# Tuning a nanobody against the kinase RsbW

The target is the serine/threonine-protein kinase RsbW from Bacteroidales: MDKLEFSIASEIGNIVKVENFIDYFSDVYNVEPDVFGKISLCVIEAVNNAILYGNKLDSSKYVKFLVYEEEKRLFVAVKDEGEGFDYSYIPDPTLPDNIEKDAGRGLYLMKTLSDDLIFEDGGSKVTMVFNL

The starting binder is a nanobody: QVQLVESGGGLVRPGGSLRLSCAASGSTSGIFLMGWYRQAPGKQRELVARITSVGSIKYADSVKGRFTISRDNAKNAVYLQMNSLKPEDTAVYYCNAMALSPTGDDYWGQGTQVTVSS

The predicted pose of the binder on its target:
């Protein structure tokens, strides 16, 4: 199966385009409902982070997607045009010291719900992996 | 570039039917979704129905059971069969297409007026 590429400008109103894209590639790869739920939550979190923290709502900057399947695993990459971040530690939001840290909650969700999480380009690219 | 041409709008009595058509031309390889939105005066544009190139369909709740979307992939065309029309269905109906592209382009038709009135 060829890899799927997609992009959106960094505007909150474009989230609906991402939802349409998720529906499309989930059908292409015959994703089961429980995995679809995990993909949807993780990808929307990654896109929110890319728009808000990566590209900082700069509509001239894009969020780019690459989706492919290898050996019964679905890879969903989300890339922004920002400077990245320190991903060597993702705080557990349920620990007392981390309860008030909103910025880490989405990354922890992605780490928990995906089967693997890969950061590249200094943190401006995240690939979420899901066993199919 | 993709051009979308709509047809089939018009005036119809409540309870009547209309069939909208939209044909895509130009660089159509990569269109993964086509659909219909509508906009009534003073309201925001809202989804009516959409269909992916692999056949997955979604409808707005307000039209379920009355409208049917279909697609002819060979003709790059999408159709909306509208039955049991109500005055609240009155709007300009727009064809929309989304493509897999590096710039994330989506495309819109010019719109076709649907008026449901006694």

The site combines a target strand, Leu4 to Ser7, with a helical face running from Lys17 to Val28. The target's aromatic Phe6, Phe21 and Tyr24 offer a hydrophobic patch, while its Lys17, Asn20, Asp23 and Asp27 offer polar partners. Numbering is sequential along each chain and follows no antibody scheme. All structures and binding effects here come from computer models, and none is measured.

## 1. Leu33 and Arg50

Could swapping the binder's leucine 33 to glutamine and arginine 50 to leucine boost binding?

Prediction: No, it likely reduces binding greatly.

In the starting design, Leu33 in CDR1 rests against target Asn20, and Arg50 in CDR2 forms a salt bridge with target Asp23. The mutant cannot be placed reliably on the target, so its contacts are unknown, and neither swap can be blamed alone. The starting design remains the running best.

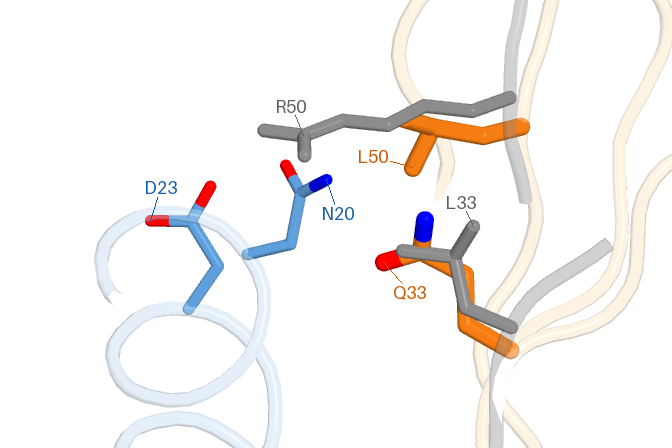
Leucine 33 to glutamine and arginine 50 to leucine, with old side chains gray, new ones orange, and target Asn20 and Asp23 blue. Throughout, dashed lines are the polar contacts of just the one model drawn; the text counts only contacts that most of the models share.

## 2. Ser101

Which tag fits the binder's serine 101 to glutamate swap: better, worse or tie?

Prediction: Better.

Ser101 in CDR3 only grazes the target strand. Glu101 lies against target Glu5 and Phe6, hydrogen-bonds to Ser7, and makes a backbone-to-backbone hydrogen bond with Glu5. The longer side chain plausibly helps seat the loop along the strand, despite sharing Glu5's negative charge. This mutant becomes the running best.

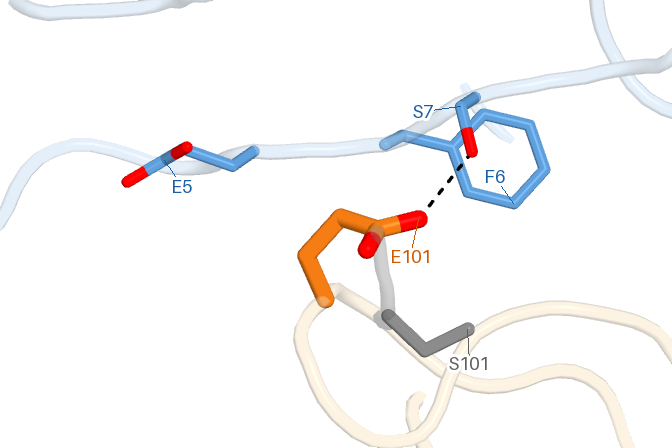
Serine 101 to glutamate, beside target Glu5, Phe6 and Ser7.

## 3. Arg50 and Glu101

What happens to binding if we change the binder's arginine 50 to lysine and glutamate 101 to tryptophan?

Prediction: Binding decreases sharply.

Lys50 trades the salt bridge with target Asp23 for a hydrogen bond to Asn20. Trp101 keeps no steady hold on the target, and new hydrogen bonds from binder Gly104 to target Ser7 and Lys17 do not compensate. The bulky ring may shift CDR3, though the two effects cannot be separated. Both swaps are dropped.

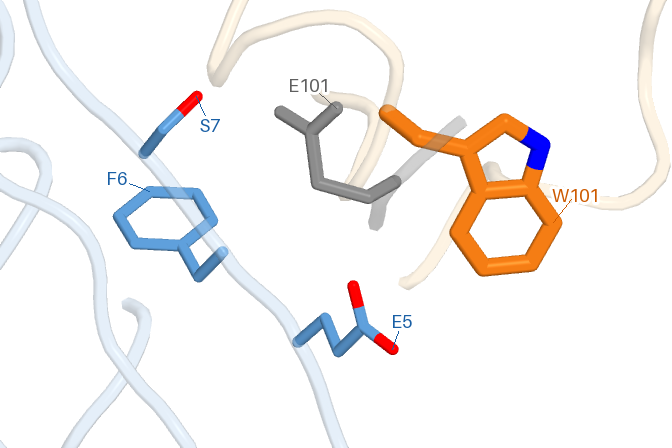
Glutamate 101 to tryptophan, beside target Glu5, Phe6 and Ser7.

## 4. Leu33

Which word describes binding after the binder's leucine 33 to phenylalanine swap: stronger or weaker?

Prediction: Much weaker.

Leucine fits against target Asn20, whereas the phenylalanine mutant finds no convincing binding position. A rigid ring may be too large for this spot. Leu33 stays.

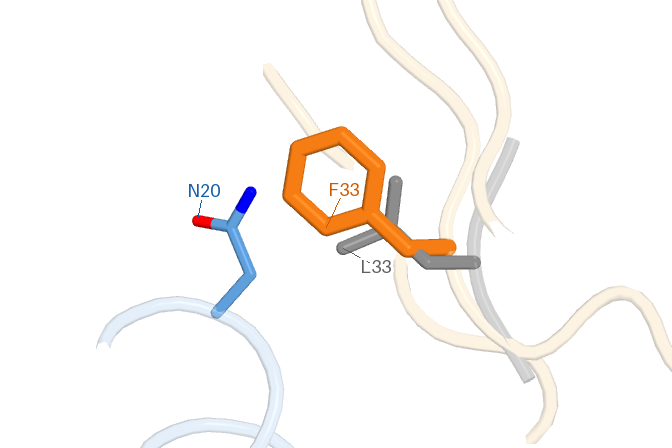
Leucine 33 to phenylalanine, beside target Asn20.

## 5. Phe32 and Val54

Could changing the binder's phenylalanine 32 to tryptophan and valine 54 to lysine strengthen binding?

Prediction: No, binding likely falls a long way.

Trp32 retains target Phe6, Phe21 and Tyr24 and adds Asn20. Lys54 extends valine's contact with target Tyr24 to Asp27 and Val28. However, binder Ser56, Met98 and Leu100 lose their respective contacts with target Asp27, Asn20 and Tyr24, and binder Glu101 sits near the like charge of target Glu5. The added bulk seems to disturb neighbouring contacts, and the pair is discarded.

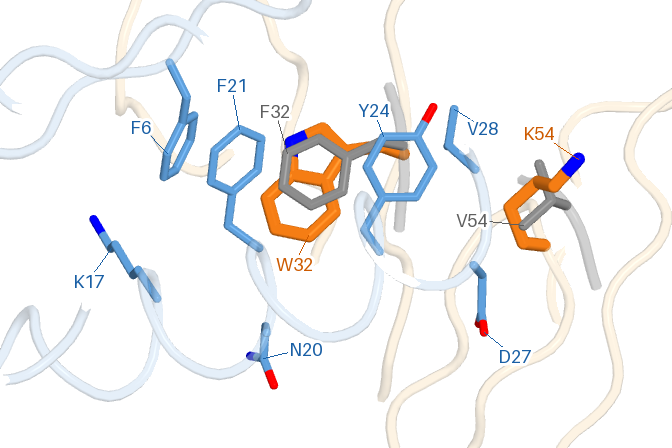
Phenylalanine 32 to tryptophan and valine 54 to lysine, with target Phe6, Asn20, Phe21, Tyr24, Asp27 and Val28.

## 6. Arg50

Is the binder's arginine 50 to histidine mutant better, worse or a tie?

Prediction: Tie.

His50 gives up the salt bridge to target Asp23 and only brushes Asn20. That bridge therefore looks dispensable, perhaps because binder Lys58 also pairs with target Asp23. The running best keeps Arg50.

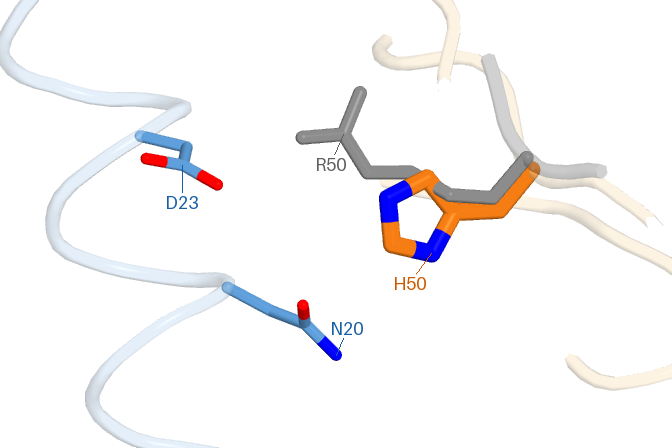
Arginine 50 to histidine, beside target Asn20 and Asp23.

## 7. Val54 and Asp106

How does binding respond to swapping the binder's valine 54 to alanine and aspartate 106 to lysine?

Prediction: It drops steeply.

Val54 touches target Tyr24, and Asp106 in CDR3 forms a salt bridge with target Lys17. The mutant yields no trustworthy complex. Repulsion between two lysines is a reasonable suspect, but shrinking position 54 may also matter. Neither swap is kept.

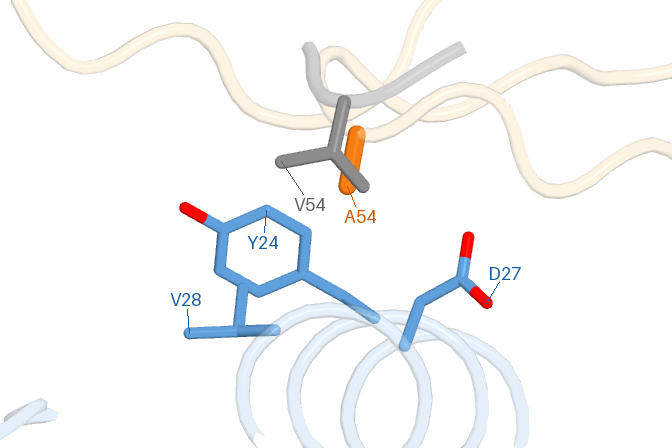
Valine 54 to alanine, beside target Tyr24, Asp27 and Val28.

## 8. Leu33

Does swapping the binder's leucine 33 to isoleucine make binding stronger or weaker?

Prediction: Far weaker.

Ile33 still meets target Asn20, but binder Glu101 loses its contacts with target Glu5 and Phe6, while binder Gly104 gains hydrogen bonds to target Ser7 and Lys17. Branching closer to the backbone may nudge CDR3 into a poorer arrangement, even at the same side-chain size. Leucine is retained.

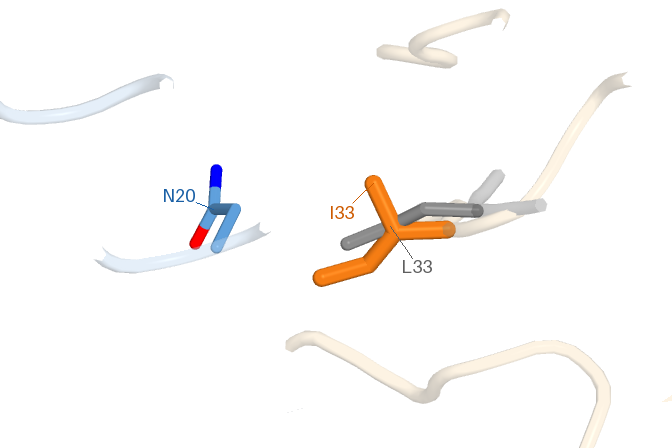
Leucine 33 to isoleucine, beside target Asn20.

## 9. Leu33 and Ser53

Could the binder's leucine 33 to tyrosine and serine 53 to threonine swaps improve binding?

Prediction: No, they likely weaken it severely.

Tyr33 keeps the contact with target Asn20, and position 53 skims target Tyr24 before and after. Binder Glu101 again lets go of target Glu5 and Phe6. The earlier single swaps make position 33 the likelier cause, without clearing Thr53. The running best stands.

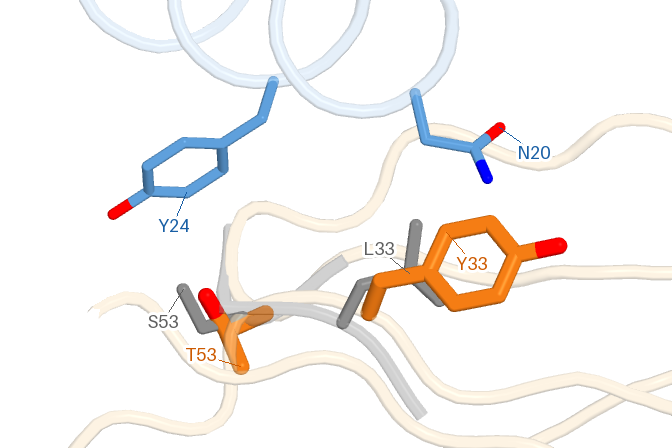
Leucine 33 to tyrosine and serine 53 to threonine, beside target Asn20 and Tyr24.

## 10. Phe32 and Asp105

How would you tag the binder's phenylalanine 32 to methionine plus aspartate 105 to glutamate: better, worse or tie?

Prediction: Much worse.

Met32 reaches the same target aromatics as phenylalanine, and position 105 has no lasting target contact in either form. Yet binder Glu101 loses its hydrogen bonds to the target strand and its contact with Phe6. Either swap might unsettle CDR3 indirectly, and both are set aside.

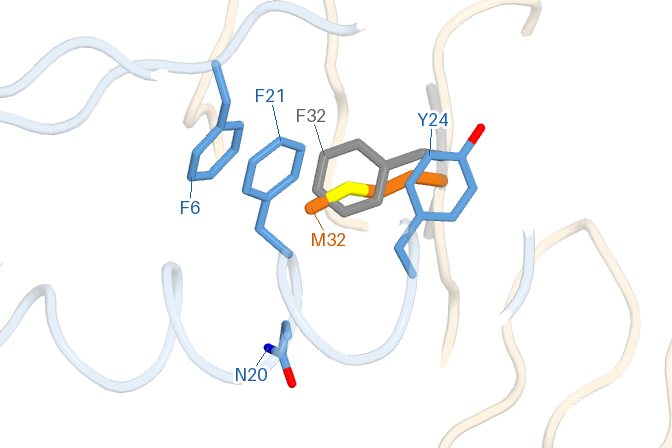
Phenylalanine 32 to methionine, among target Phe6, Asn20, Phe21 and Tyr24.

## 11. Thr52 and Ala99

What happens to binding when we swap the binder's threonine 52 to serine and alanine 99 to glycine?

Prediction: Binding decreases greatly.

Each swap removes a methyl group. Ser52 loses threonine's close fit against target Tyr24, while position 99 stays at the fringe of target Phe6. Binder Leu100 moves from target Tyr24 to Phe6, and binder Glu101 loses target Phe6 and Ser7. Poorer packing and a looser loop could both contribute. Neither swap carries forward.

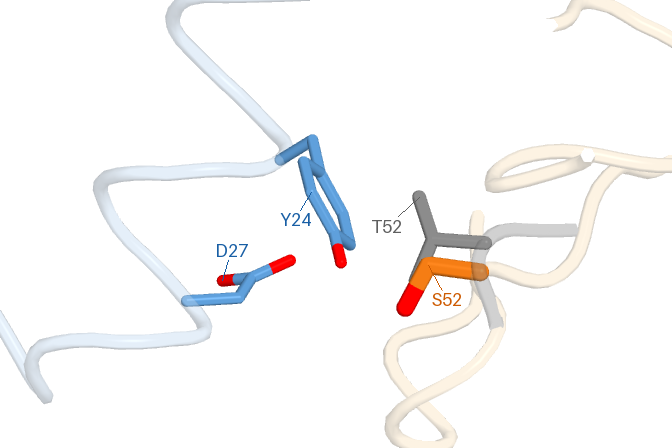
Threonine 52 to serine, beside target Tyr24 and Asp27.

## 12. Ser56 and Met98

Is binding stronger or weaker after swapping the binder's serine 56 to asparagine and methionine 98 to leucine?

Prediction: Stronger.

Asn56 in CDR2 preserves serine's hydrogen bond to target Asp27. In CDR3, Met98 touches target Phe6, Lys17 and Asn20, whereas Leu98 keeps only Lys17. These contacts do not explain the gain, and neither swap earns sole credit. Both join Glu101 in the new running best.

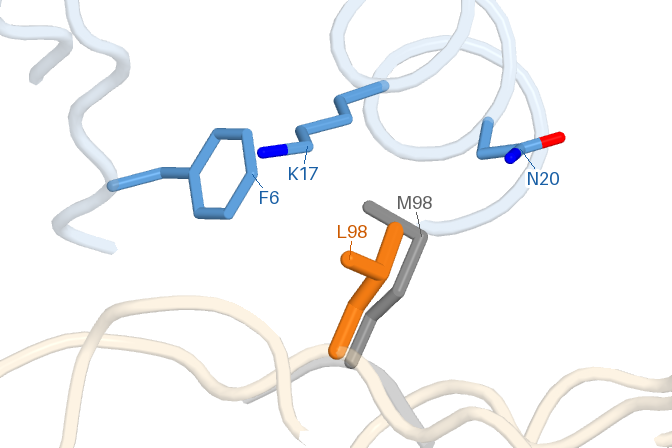
Methionine 98 to leucine, beside target Phe6, Lys17 and Asn20.

## 13. Asn56

Could swapping the binder's asparagine 56 to tyrosine boost binding?

Prediction: No, it likely cuts binding sharply.

Asn56 hydrogen-bonds to target Asp27, but the tyrosine mutant has no dependable placement. Tyrosine can also donate a hydrogen bond, so its size is the more plausible obstacle. Asn56 stays.

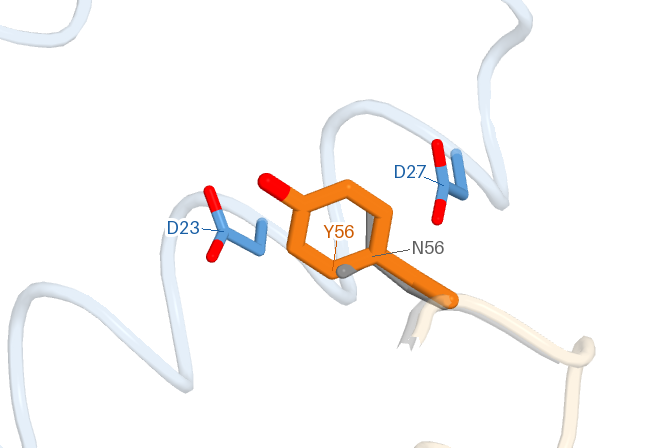
Asparagine 56 to tyrosine, beside target Asp23 and Asp27.

## 14. Asn56

Does the binder's asparagine 56 to glycine mutant come out better, worse or tied?

Prediction: Far worse.

Gly56 has no side chain to bond with target Asp27 and hardly reaches it. Binder Glu101 also loses its hydrogen bonds to the target strand and its contact with Phe6. A compact polar residue at 56 appears to steady the wider interface, and the swap is dropped.

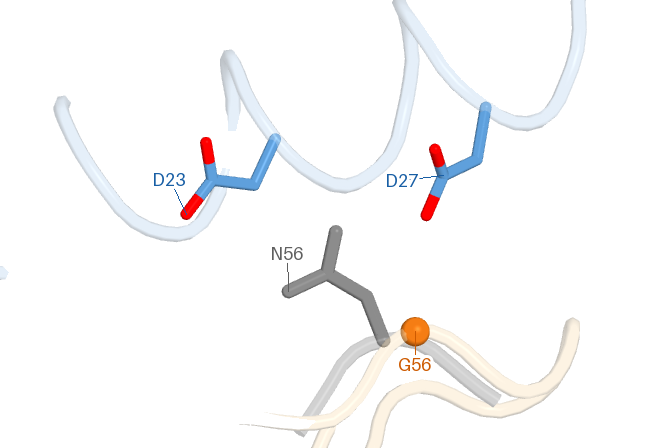
Asparagine 56 to glycine, beside target Asp23 and Asp27.

## 15. Phe32

What does swapping the binder's phenylalanine 32 to tryptophan do to binding on its own?

Prediction: Binding falls steeply.

Trp32 keeps the target's aromatic patch and adds Asn20. Meanwhile, binder Leu100 loses target Tyr24, and binder Glu101 loses target Phe6 and Ser7 and sits near Glu5's negative charge. The larger ring alone is enough to hurt, probably by crowding CDR3. Phe32 stays.

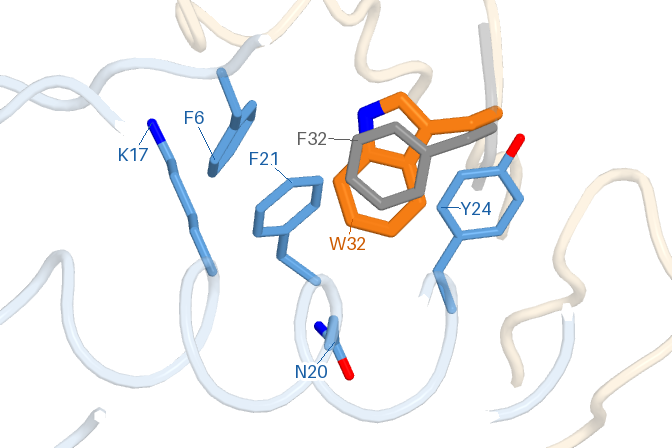
Phenylalanine 32 to tryptophan, among target Phe6, Lys17, Asn20, Phe21 and Tyr24.

## What this target wants

The overall best is mutant 12, carrying Asn56, Leu98 and Glu101: QVQLVESGGGLVRPGGSLRLSCAASGSTSGIFLMGWYRQAPGKQRELVARITSVGNIKYADSVKGRFTISRDNAKNAVYLQMNSLKPEDTAVYYCNALALEPTGDDYWGQGTQVTVSS

Its interface is modelled with confidence, and its predicted binding is far better than the starting design's.

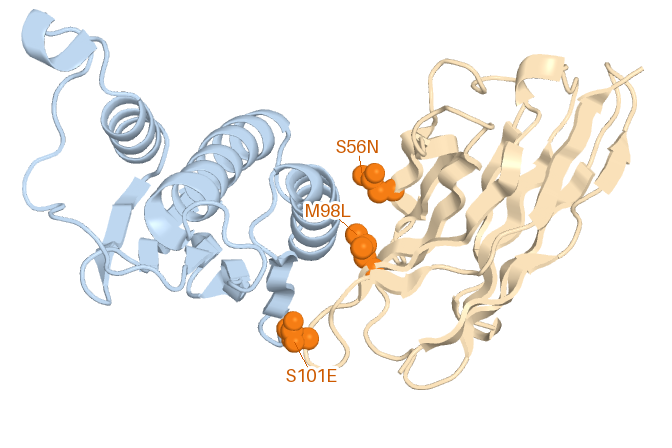
The final complex, with the target pale blue, the binder pale orange, and side chains that differ from the start as orange spheres.

The predictions favor a closely fitted hydrophobic centre, with binder Phe32, Thr52, Val54 and Leu100 covering the target's aromatic patch and binder Leu33 against target Asn20. Around it, they favor glutamate at binder position 101 along the target strand and a compact hydrogen-bond donor at 56 facing target Asp27. The best model also sets binder Leu98 and the acidic Asp106 against target Lys17, and the basic Arg50 and Lys58 against target Asp23, although histidine serves about equally at 50.

They disfavor tryptophan at binder position 32, aromatic rings or isoleucine at 33, and tyrosine or glycine at 56. Above all, they caution against swaps that keep their local contacts but loosen binder Glu101 from the target strand.